# Fitting a nanobody to the helices of an antitoxin

A surface that mixes charged and hydrocarbon side chains poses two problems at once: a binder must cover the nonpolar patches while giving partners to any charges it removes from water. The site considered here, on a toxin-antitoxin system antitoxin subunit from Candidatus Acidulodesulfobacterales, was of this kind. Every structure was predicted, and every binding outcome was inferred from those predictions without measurement.

Target sequence: MDDGHELDVNRLKLLNYIEECDRHIVKIKHALSKMENFMPLTLADYRSLSEDDKEHIDQLIFRYSKLQDVMGERLFTSILKNLKENFDNKPFRDLIDRLEKLEIIESANDWDELRKSRNILSHEYSSEENELVMNINTVYEKLVPKIFSIYDKIIFYIENNIKLD

Starting nanobody (VHH): EVQLVESGGGLVQPGGSLRLSCAASGFSFNLRGMSWVRQAPGKGLEWVSYISLLGSTINYADSVKGRFTISRDNSKNTLYLQMNSLRAEDTASYYCAREADYATGFAVWGQGTLVTVSS

Folding the sequences together gives this model.
Amino acid sequence: MDDGHELDVNRLKLLNYIEECDRHIVKIKHALSKMENFMPLTLADYRSLSEDDKEHIDQLIFRYSKLQDVMGERLFTSILKNLKENFDNKPFRDLIDRLEKLEIIESANDWDELRKSRNILSHEYSSEENELVMNINTVYEKLVPKIFSIYDKIIFYIENNIKLD
Amino acid sequence: EVQLVESGGGLVQPGGSLRLSCAASGFSFNLRGMSWVRQAPGKGLEWVSYISLLGSTINYADSVKGRFTISRDNSKNTLYLQMNSLRAEDTASYYCAREADYATGFAVWGQGTLVTVSS
Repeated sequence: MDDGHELDVNRLKLLNYIEECDRHIVKIKHALSKMENFMPLTLADYRSLSEDDKEHIDQLIFRYSKLQDVMGERLFTSILKNLKENFDNKPFRDLIDRLEKLEIIESANDWDELRKSRNILSHEYSSEENELVMNINTVYEKLVPKIFSIYDKIIFYIENNIKLD
Repeated sequence: EVQLVESGGGLVQPGGSLRLSCAASGFSFNLRGMSWVRQAPGKGLEWVSYISLLGSTINYADSVKGRFTISRDNSKNTLYLQMNSLRAEDTASYYCAREADYATGFAVWGQGTLVTVSS
């Protein structure tokens, strides 16, 4: 098996996953810019939003969820493969612990918190609008800045530790 | 040291064309989305166009759609802006910008290249 050929495939996959993450981030930033005038929400504000404004909220939540999925399901393992470490059949805890040990992410627990908060968002259409408003504010004020910070650190690591030329 | 150096500006008549280039160094160009922004005399900054690291996502401001084309050559660490059907209102200093850290929003800019569209 040619190690040079395998590294070329792994390099191309990594670049494609970064490209996919970037597409979601662009859409998140666009949604944030459209929401800036009405965030943070109260229940009264939410009830008076136009359909266009609600569509921006939906885009934010959808794109945030997609970014988190690509990072956790594809980007993380792809980084390790480019370091010649295969985690395909290992528990996810082993994966994020290894990323923390390599200083690719600052804290495995931070990612766990994002995963738990993301699960709350999968129930975004709760029966109570107060809970929906609270979840929207959490994504806007807390989860998006956190995942962006994690992503920036990842890109910094890749730039300095993985040869992609 | 991160550097972005724009070139290709100049004086051109309305309806004319120019191609701007931006040479990048000091960072991994192929890991970063890139933008063109412009500043008309006495005005604020206006975003013009964006291209993702592999070129699969390209966006334009409404004011330039159909007239400007953004492209990149990752093998040469170079960003391009082809400007056609130029109008007087396109007169501006044009800056290439690296997409910043997503958490802070700080972009890295070049020094700019002046485009003047005048009879």

Residues are numbered sequentially along each chain, without an antibody numbering scheme.

In the starting model, the nanobody's CDR2 loop lay against the target helix bearing E19 and D22. CDR1 met target E159 and L164, while CDR3 reached from D22 across to F148 and D152. Each variant was made from, and compared with, the best design so far, called the baseline.

## The acidic residues facing CDR1 and CDR2

The replacement R32Y, in CDR1, scored far below the starting design. Arginine had formed a salt bridge with target E159, which a neutral tyrosine could not reproduce. That loss may have mattered, but the variant could not be placed reliably on the target, so its contacts were unknown.

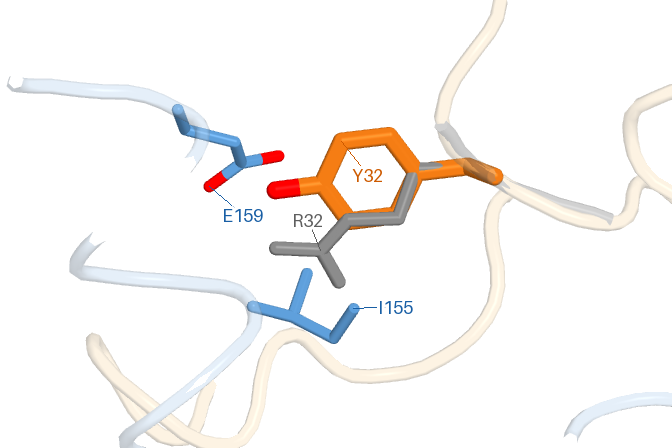
R32Y is overlaid on the earlier design's pose, with the old side chain in gray, the new one in orange, and target I155 and E159 in blue. Only one of the repeated predictions is pictured each time, with dashes for its possible hydrogen bonds; the discussion ignores those that don't recur across predictions.

L31W+S56D ranked far lower than the baseline. Binder L31 had rested against target E159 and L164, and S56 in CDR2 had hydrogen-bonded to target E19 and R23. No dependable pose emerged. Either the bulk of tryptophan or a new negative charge beside E19 could have been responsible.

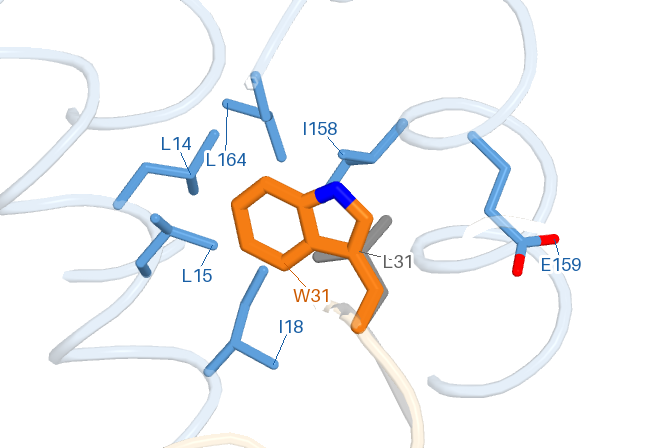
L31W is overlaid on the earlier design's pose among target L14, L15, I18, I158, E159 and L164.

With S52D in CDR2, the nanobody was predicted to bind far worse. The serine had hydrogen-bonded to target E19. Aspartate normally cannot donate such a bond and would set one carboxylate against another, a plausible reason why the model found no convincing placement.

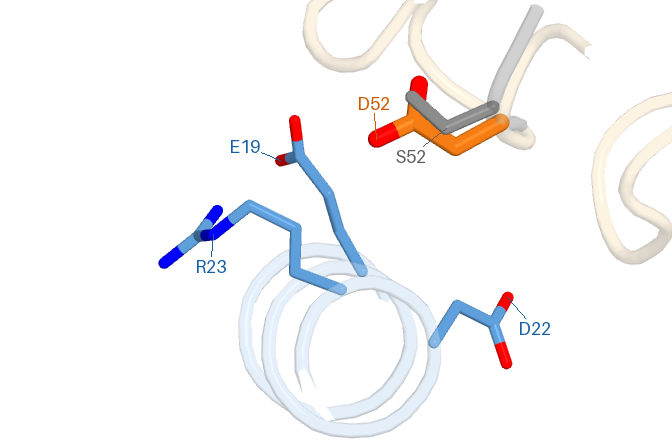
S52D is shown with target E19, D22 and R23.

T57E, further along CDR2, ranked higher and became the baseline. Threonine had only grazed target E19 and R23, and glutamate only grazed R23. A loose attraction to that arginine was conceivable, but no salt bridge appeared, and the contacts did not explain the gain.

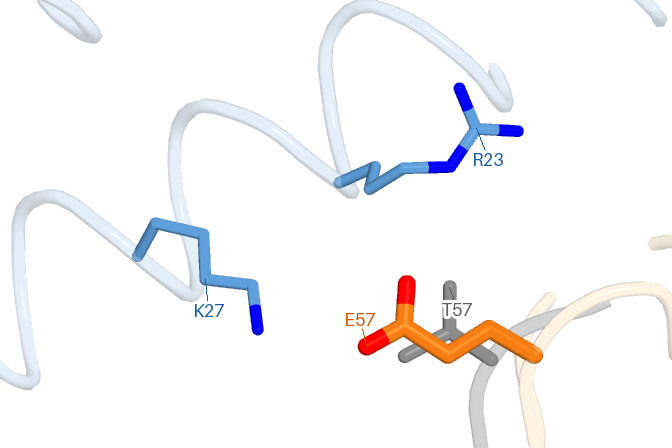
T57E is shown near target R23 and K27.

R32Y, now made alongside the retained E57, scored far below the new baseline. Here binder R32 had made only marginal contact with target I155 and E159, yet the tyrosine variant again lacked a reliable pose. A lost salt bridge therefore could not explain both results; the shape of the rigid ring may also have been unsuitable.

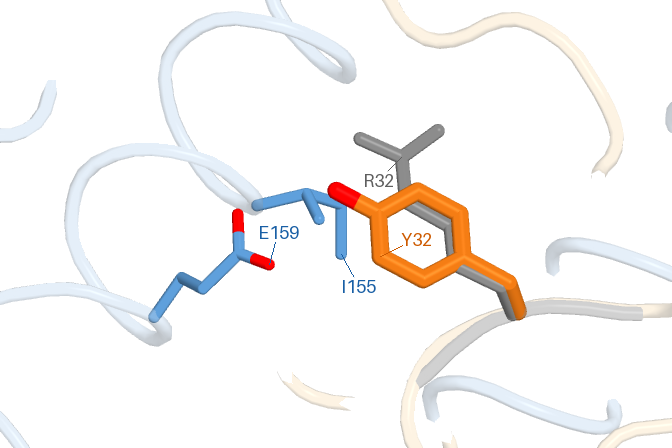
R32Y is superimposed on the earlier design's pose beside target I155 and E159.

## The target's tail and neighboring helices

N30S in CDR1 left the ranking essentially unchanged and was not kept. Asparagine had brushed target L15 and L164, whereas serine hydrogen-bonded to the terminal D165. Binder S56 also regained a hydrogen bond to target R23. Exposed hydrogen bonds compete with water, which may be why these brought no clear benefit.

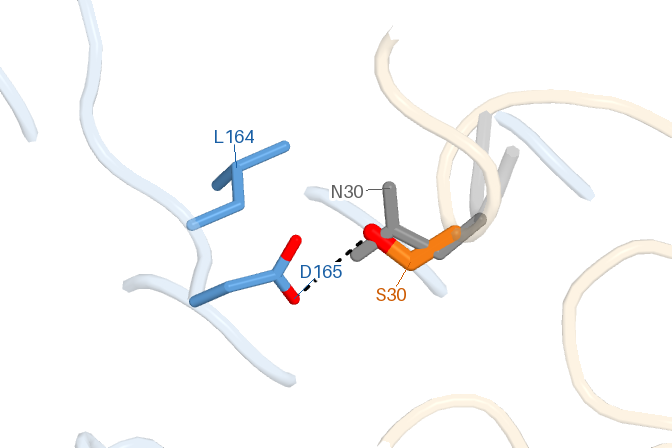
N30S is shown with target L164 and D165.

The pair L31W+Y102K was predicted to bind worse. Tryptophan kept the leucine's contacts with target I158, E159 and L164, extended to L14, L15 and I18, and hydrogen-bonded to the backbone of I162. In CDR3, lysine gave up the tyrosine's hydrogen bond to target D22 and brought a positive charge close to target K29. Those costs may have outweighed the added packing, although the two replacements were not separated.

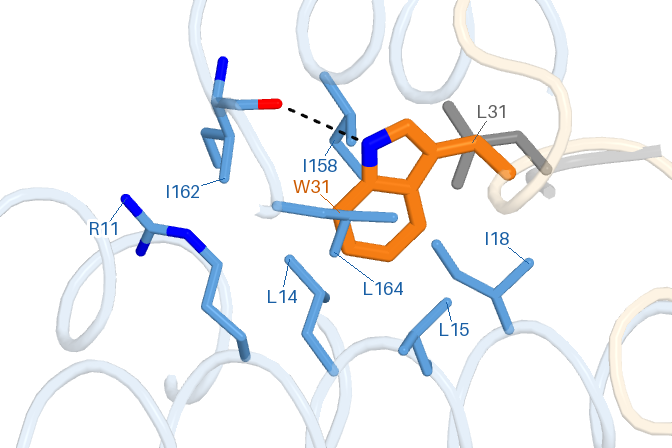
L31W is shown among target L14, L15, I18, I158, I162 and L164.

## The helix bearing E19 and D22

L53Y in CDR2 ranked far lower. Leucine had packed against target I18 and E19 while its backbone hydrogen-bonded to E19. The variant's position on the target was uncertain, but a larger ring could plausibly have kept the loop from approaching closely enough to make that bond.

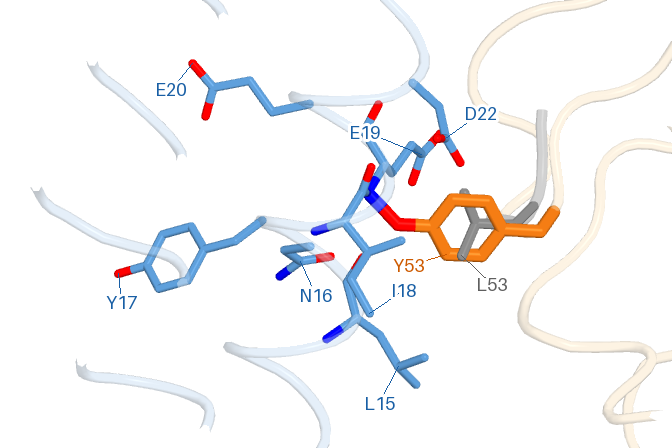
L53Y is shown beside target L15 through E20 and D22.

S56W scored below the baseline. Serine had bonded to target E19 through both backbone and side chain. Tryptophan preserved the backbone bond and lay against target E19, E20 and R23, but the side-chain bond disappeared. Covering charged residues with a large ring was apparently a poor exchange for a well-placed hydroxyl.

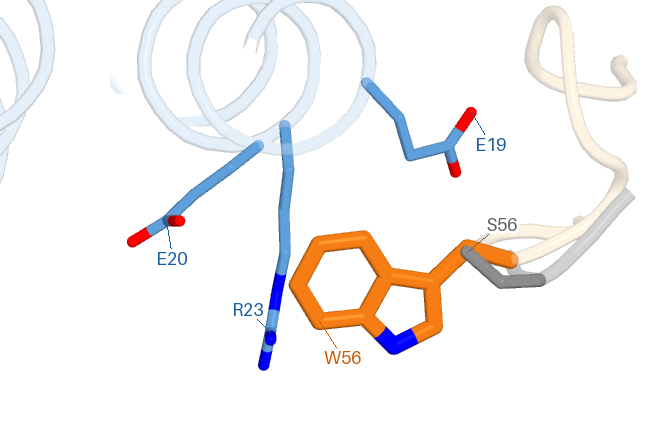
S56W is shown with target E19, E20 and R23.

Y102F, which removed a single hydroxyl from CDR3, was predicted to bind worse. Tyrosine had hydrogen-bonded to target D22 and nestled among I25, K29, F148 and Y151. Phenylalanine kept the backbone bond to target D152 but packed against P145 and F148, and binder A103 lost its contact with F148. New contacts from CDR2 did not compensate. The hydroxyl thus seemed to help hold the ring in place between the helices.

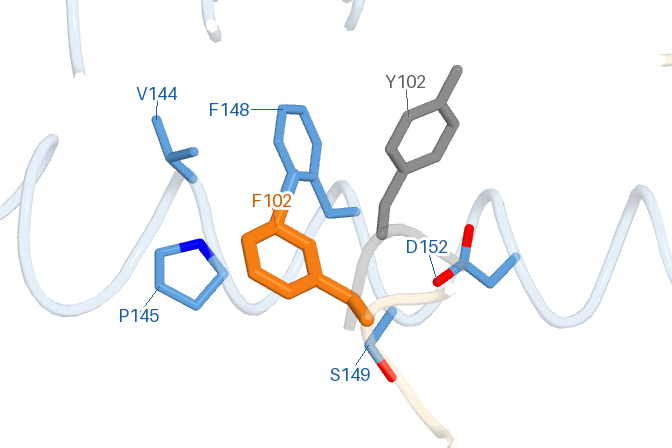
Y102F is shown with the old binder overlaid on the new pose, near target V144, P145, F148, S149 and D152.

The CDR2 variant L54R ranked lower. Leucine had lain across target L15, N16 and E19. Arginine retained L15 and E19, including the backbone bond, but lost N16. Elsewhere, binder L53 lost its backbone bond to E19, and binder D101 came near the similarly charged target D152. The long, charged side chain may have disturbed the seating of the loops.

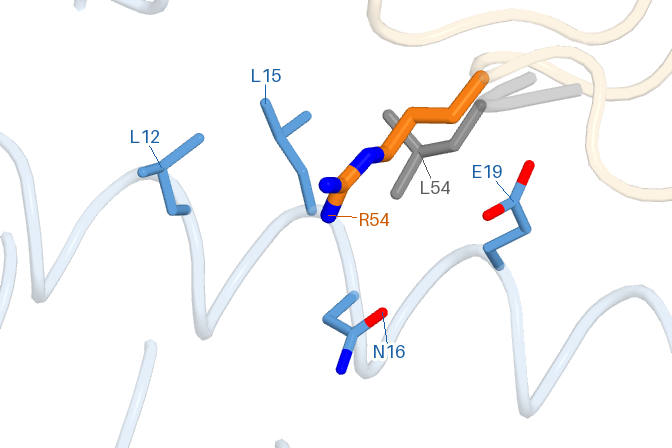
L54R is shown with target L12, L15, N16 and E19.

## The CDR1 edge and the CDR2 tip

S28T+N30I scored above the baseline, and both CDR1 replacements were carried forward. Threonine kept the serine's packing against target E159 and added a backbone hydrogen bond to it. Isoleucine packed against target L15, which asparagine had scarcely reached, and binder S56 regained its bond to target R23. Pairing a hydrocarbon side chain with leucine made chemical sense, but neither replacement could be credited alone.

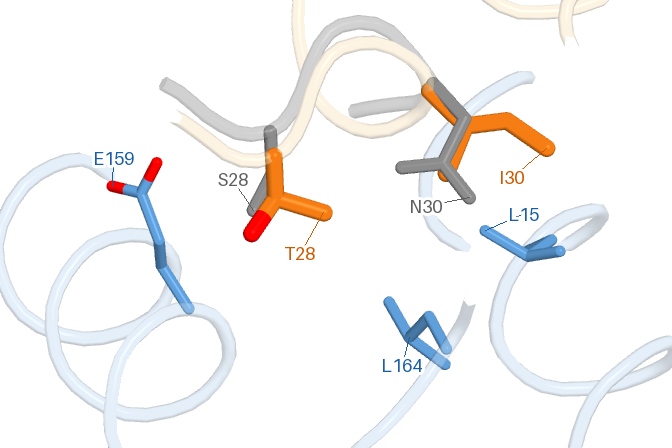
S28T+N30I is shown with target L15, E159 and L164.

L53F+S56K was predicted to bind far worse than this baseline. Binder L53 had fitted against target I18, E19 and D22, while S56 had hydrogen-bonded to E19 and R23. Both replacements enlarged side chains close to the helix, and no trustworthy pose remained to show which was the more disruptive.

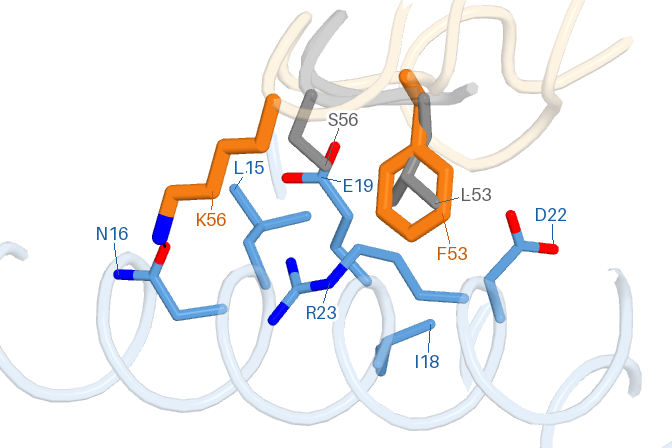
L53F+S56K is shown among target L15, N16, I18, E19, D22 and R23.

L53F alone also ranked far lower. The leucine's fit against target I18, E19 and D22 again gave way to an uncertain placement, so this replacement sufficed for a large loss without S56K. Together with L53Y, it suggested that the position had little room for an aromatic ring.

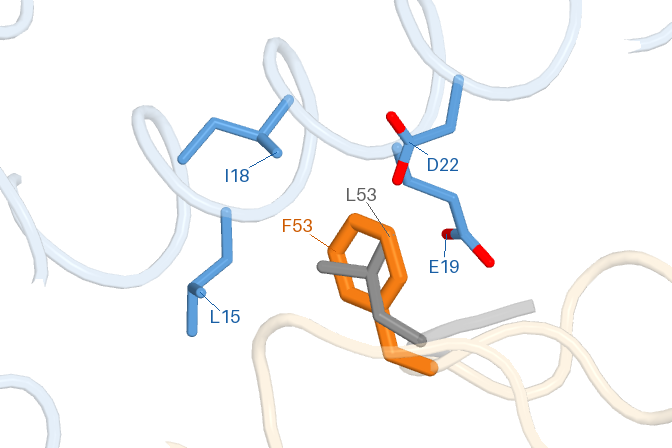
L53F is shown with target L15, I18, E19 and D22.

L54I scored below the baseline. Isoleucine maintained the packing and backbone bond with target E19 but lost the leucine's contacts with L15 and N16. Because the two side chains are isomers, shape was the likely cause: isoleucine branches nearer the backbone and presents a narrower tip. Like arginine before it, it failed to preserve the contact with N16.

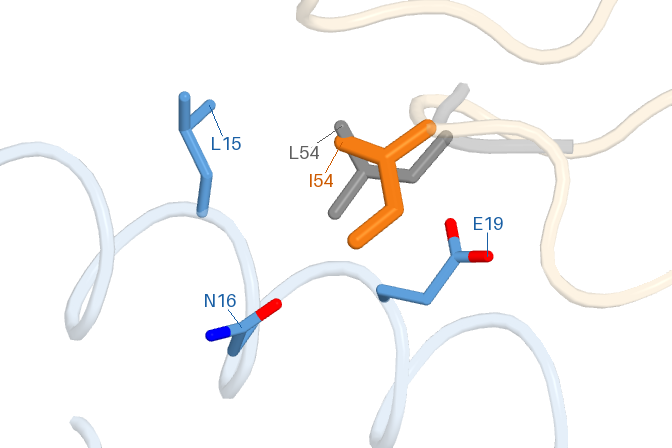
L54I is shown beside target L15, N16 and E19.

## The rim and center of the interface

The reversion E57T ranked higher and was taken into the baseline. Glutamate had skimmed target E19, R23 and K27, and threonine made similarly faint contact with E19 and R23. The opposite replacement had been favored before CDR1 changed. The contacts explained neither result, which could have reflected the different backgrounds or variability in the predictions.

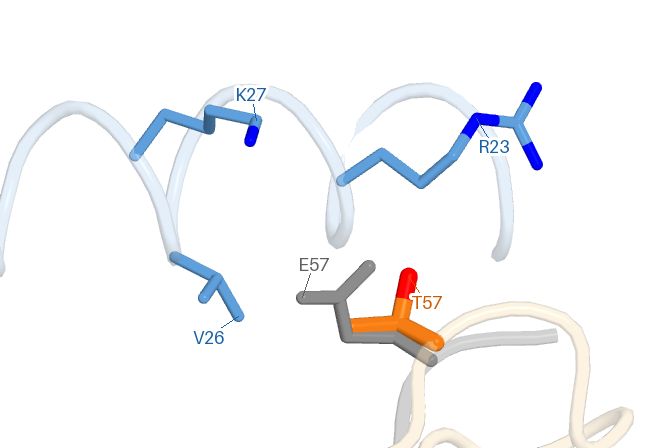
E57T is shown near target R23, V26 and K27.

With T28I in CDR1, the design scored below the baseline. Both residues packed against target E159 and bonded to it through the backbone, so the contacts offered no explanation. A small polar side chain may simply have suited the neighboring carboxylate better.

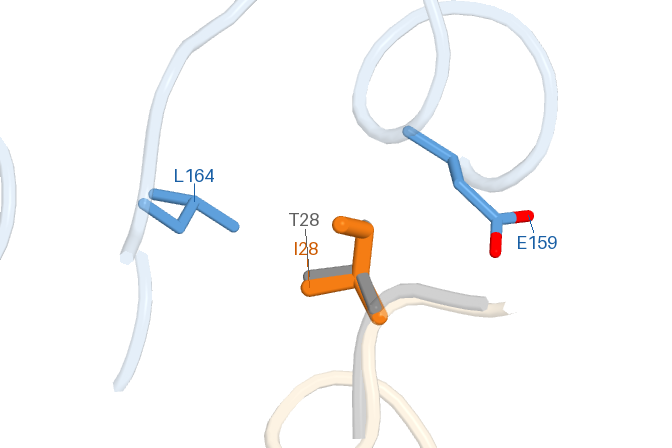
T28I is shown with target E159 and L164.

L53K was predicted to bind far worse. Lysine kept the leucine's contact with target I18 and its backbone bond to E19, and formed a salt bridge with D22. However, it no longer packed against E19. Binder Y50 also lost its hydrogen bond to D22 and its packing against target V26, and binder G55 lost its backbone bond to E19. The new ion pair appeared to come at the expense of an existing network.

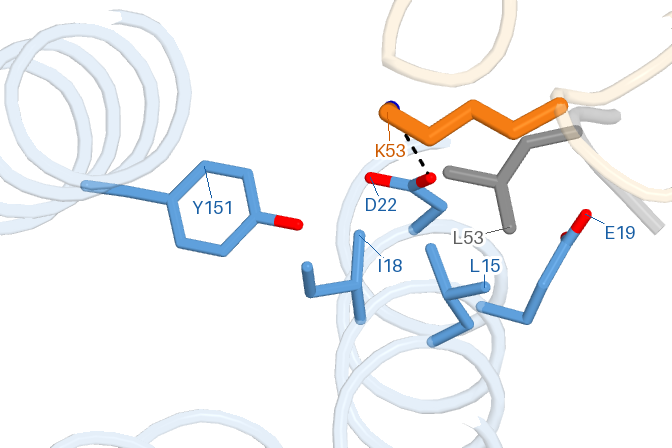
L53K is shown among target L15, I18, E19, D22 and Y151.

## The whole interface

The best design carried S28T+N30I, with position 57 restored to threonine. It ranked far higher than the starting nanobody, although its interface was predicted with only moderate confidence.

Final nanobody: EVQLVESGGGLVQPGGSLRLSCAASGFTFILRGMSWVRQAPGKGLEWVSYISLLGSTINYADSVKGRFTISRDNSKNTLYLQMNSLRAEDTASYYCAREADYATGFAVWGQGTLVTVSS

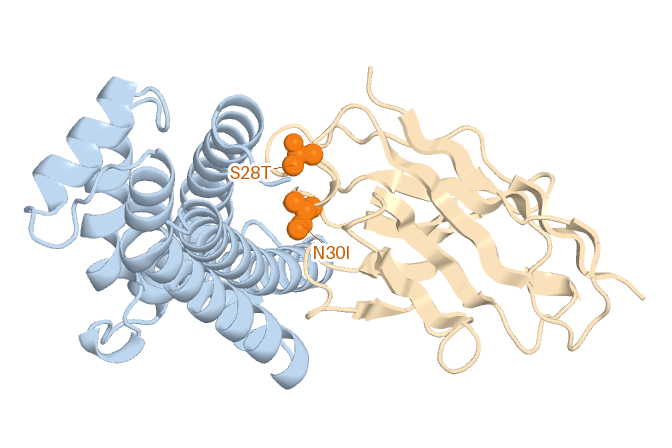
The final complex is shown with the target in pale blue, the binder in pale orange, and the side chains that differ from the start as orange spheres.

The predictions favored a binder that surrounded target E19 with hydrogen-bond donors, supplied by the small hydroxyl side chains of S52 and S56 and the backbone from L53 through S56. Leucine was preferred at binder positions 53 and 54, against target I18 and L15 respectively. Binder Y50 and Y102 both hydrogen-bonded to target D22, and Y102 needed its hydroxyl as well as its ring. In CDR1, the favored arrangement placed polar T28 and positive R32 at target E159, with aliphatic I30 and L31 on the nearby nonpolar patch. Binder E99 paired with target K29 in the final model, but, like Y50, it was never varied.

The predictions disfavored an acid at binder position 52, aromatic rings at 32, 53 and 56, positive charges at 53 and 54, and isoleucine at 28 or 54. Above all, they favored preserving the close fit around target E19 and D22 while adding modest contacts at the CDR1 edge.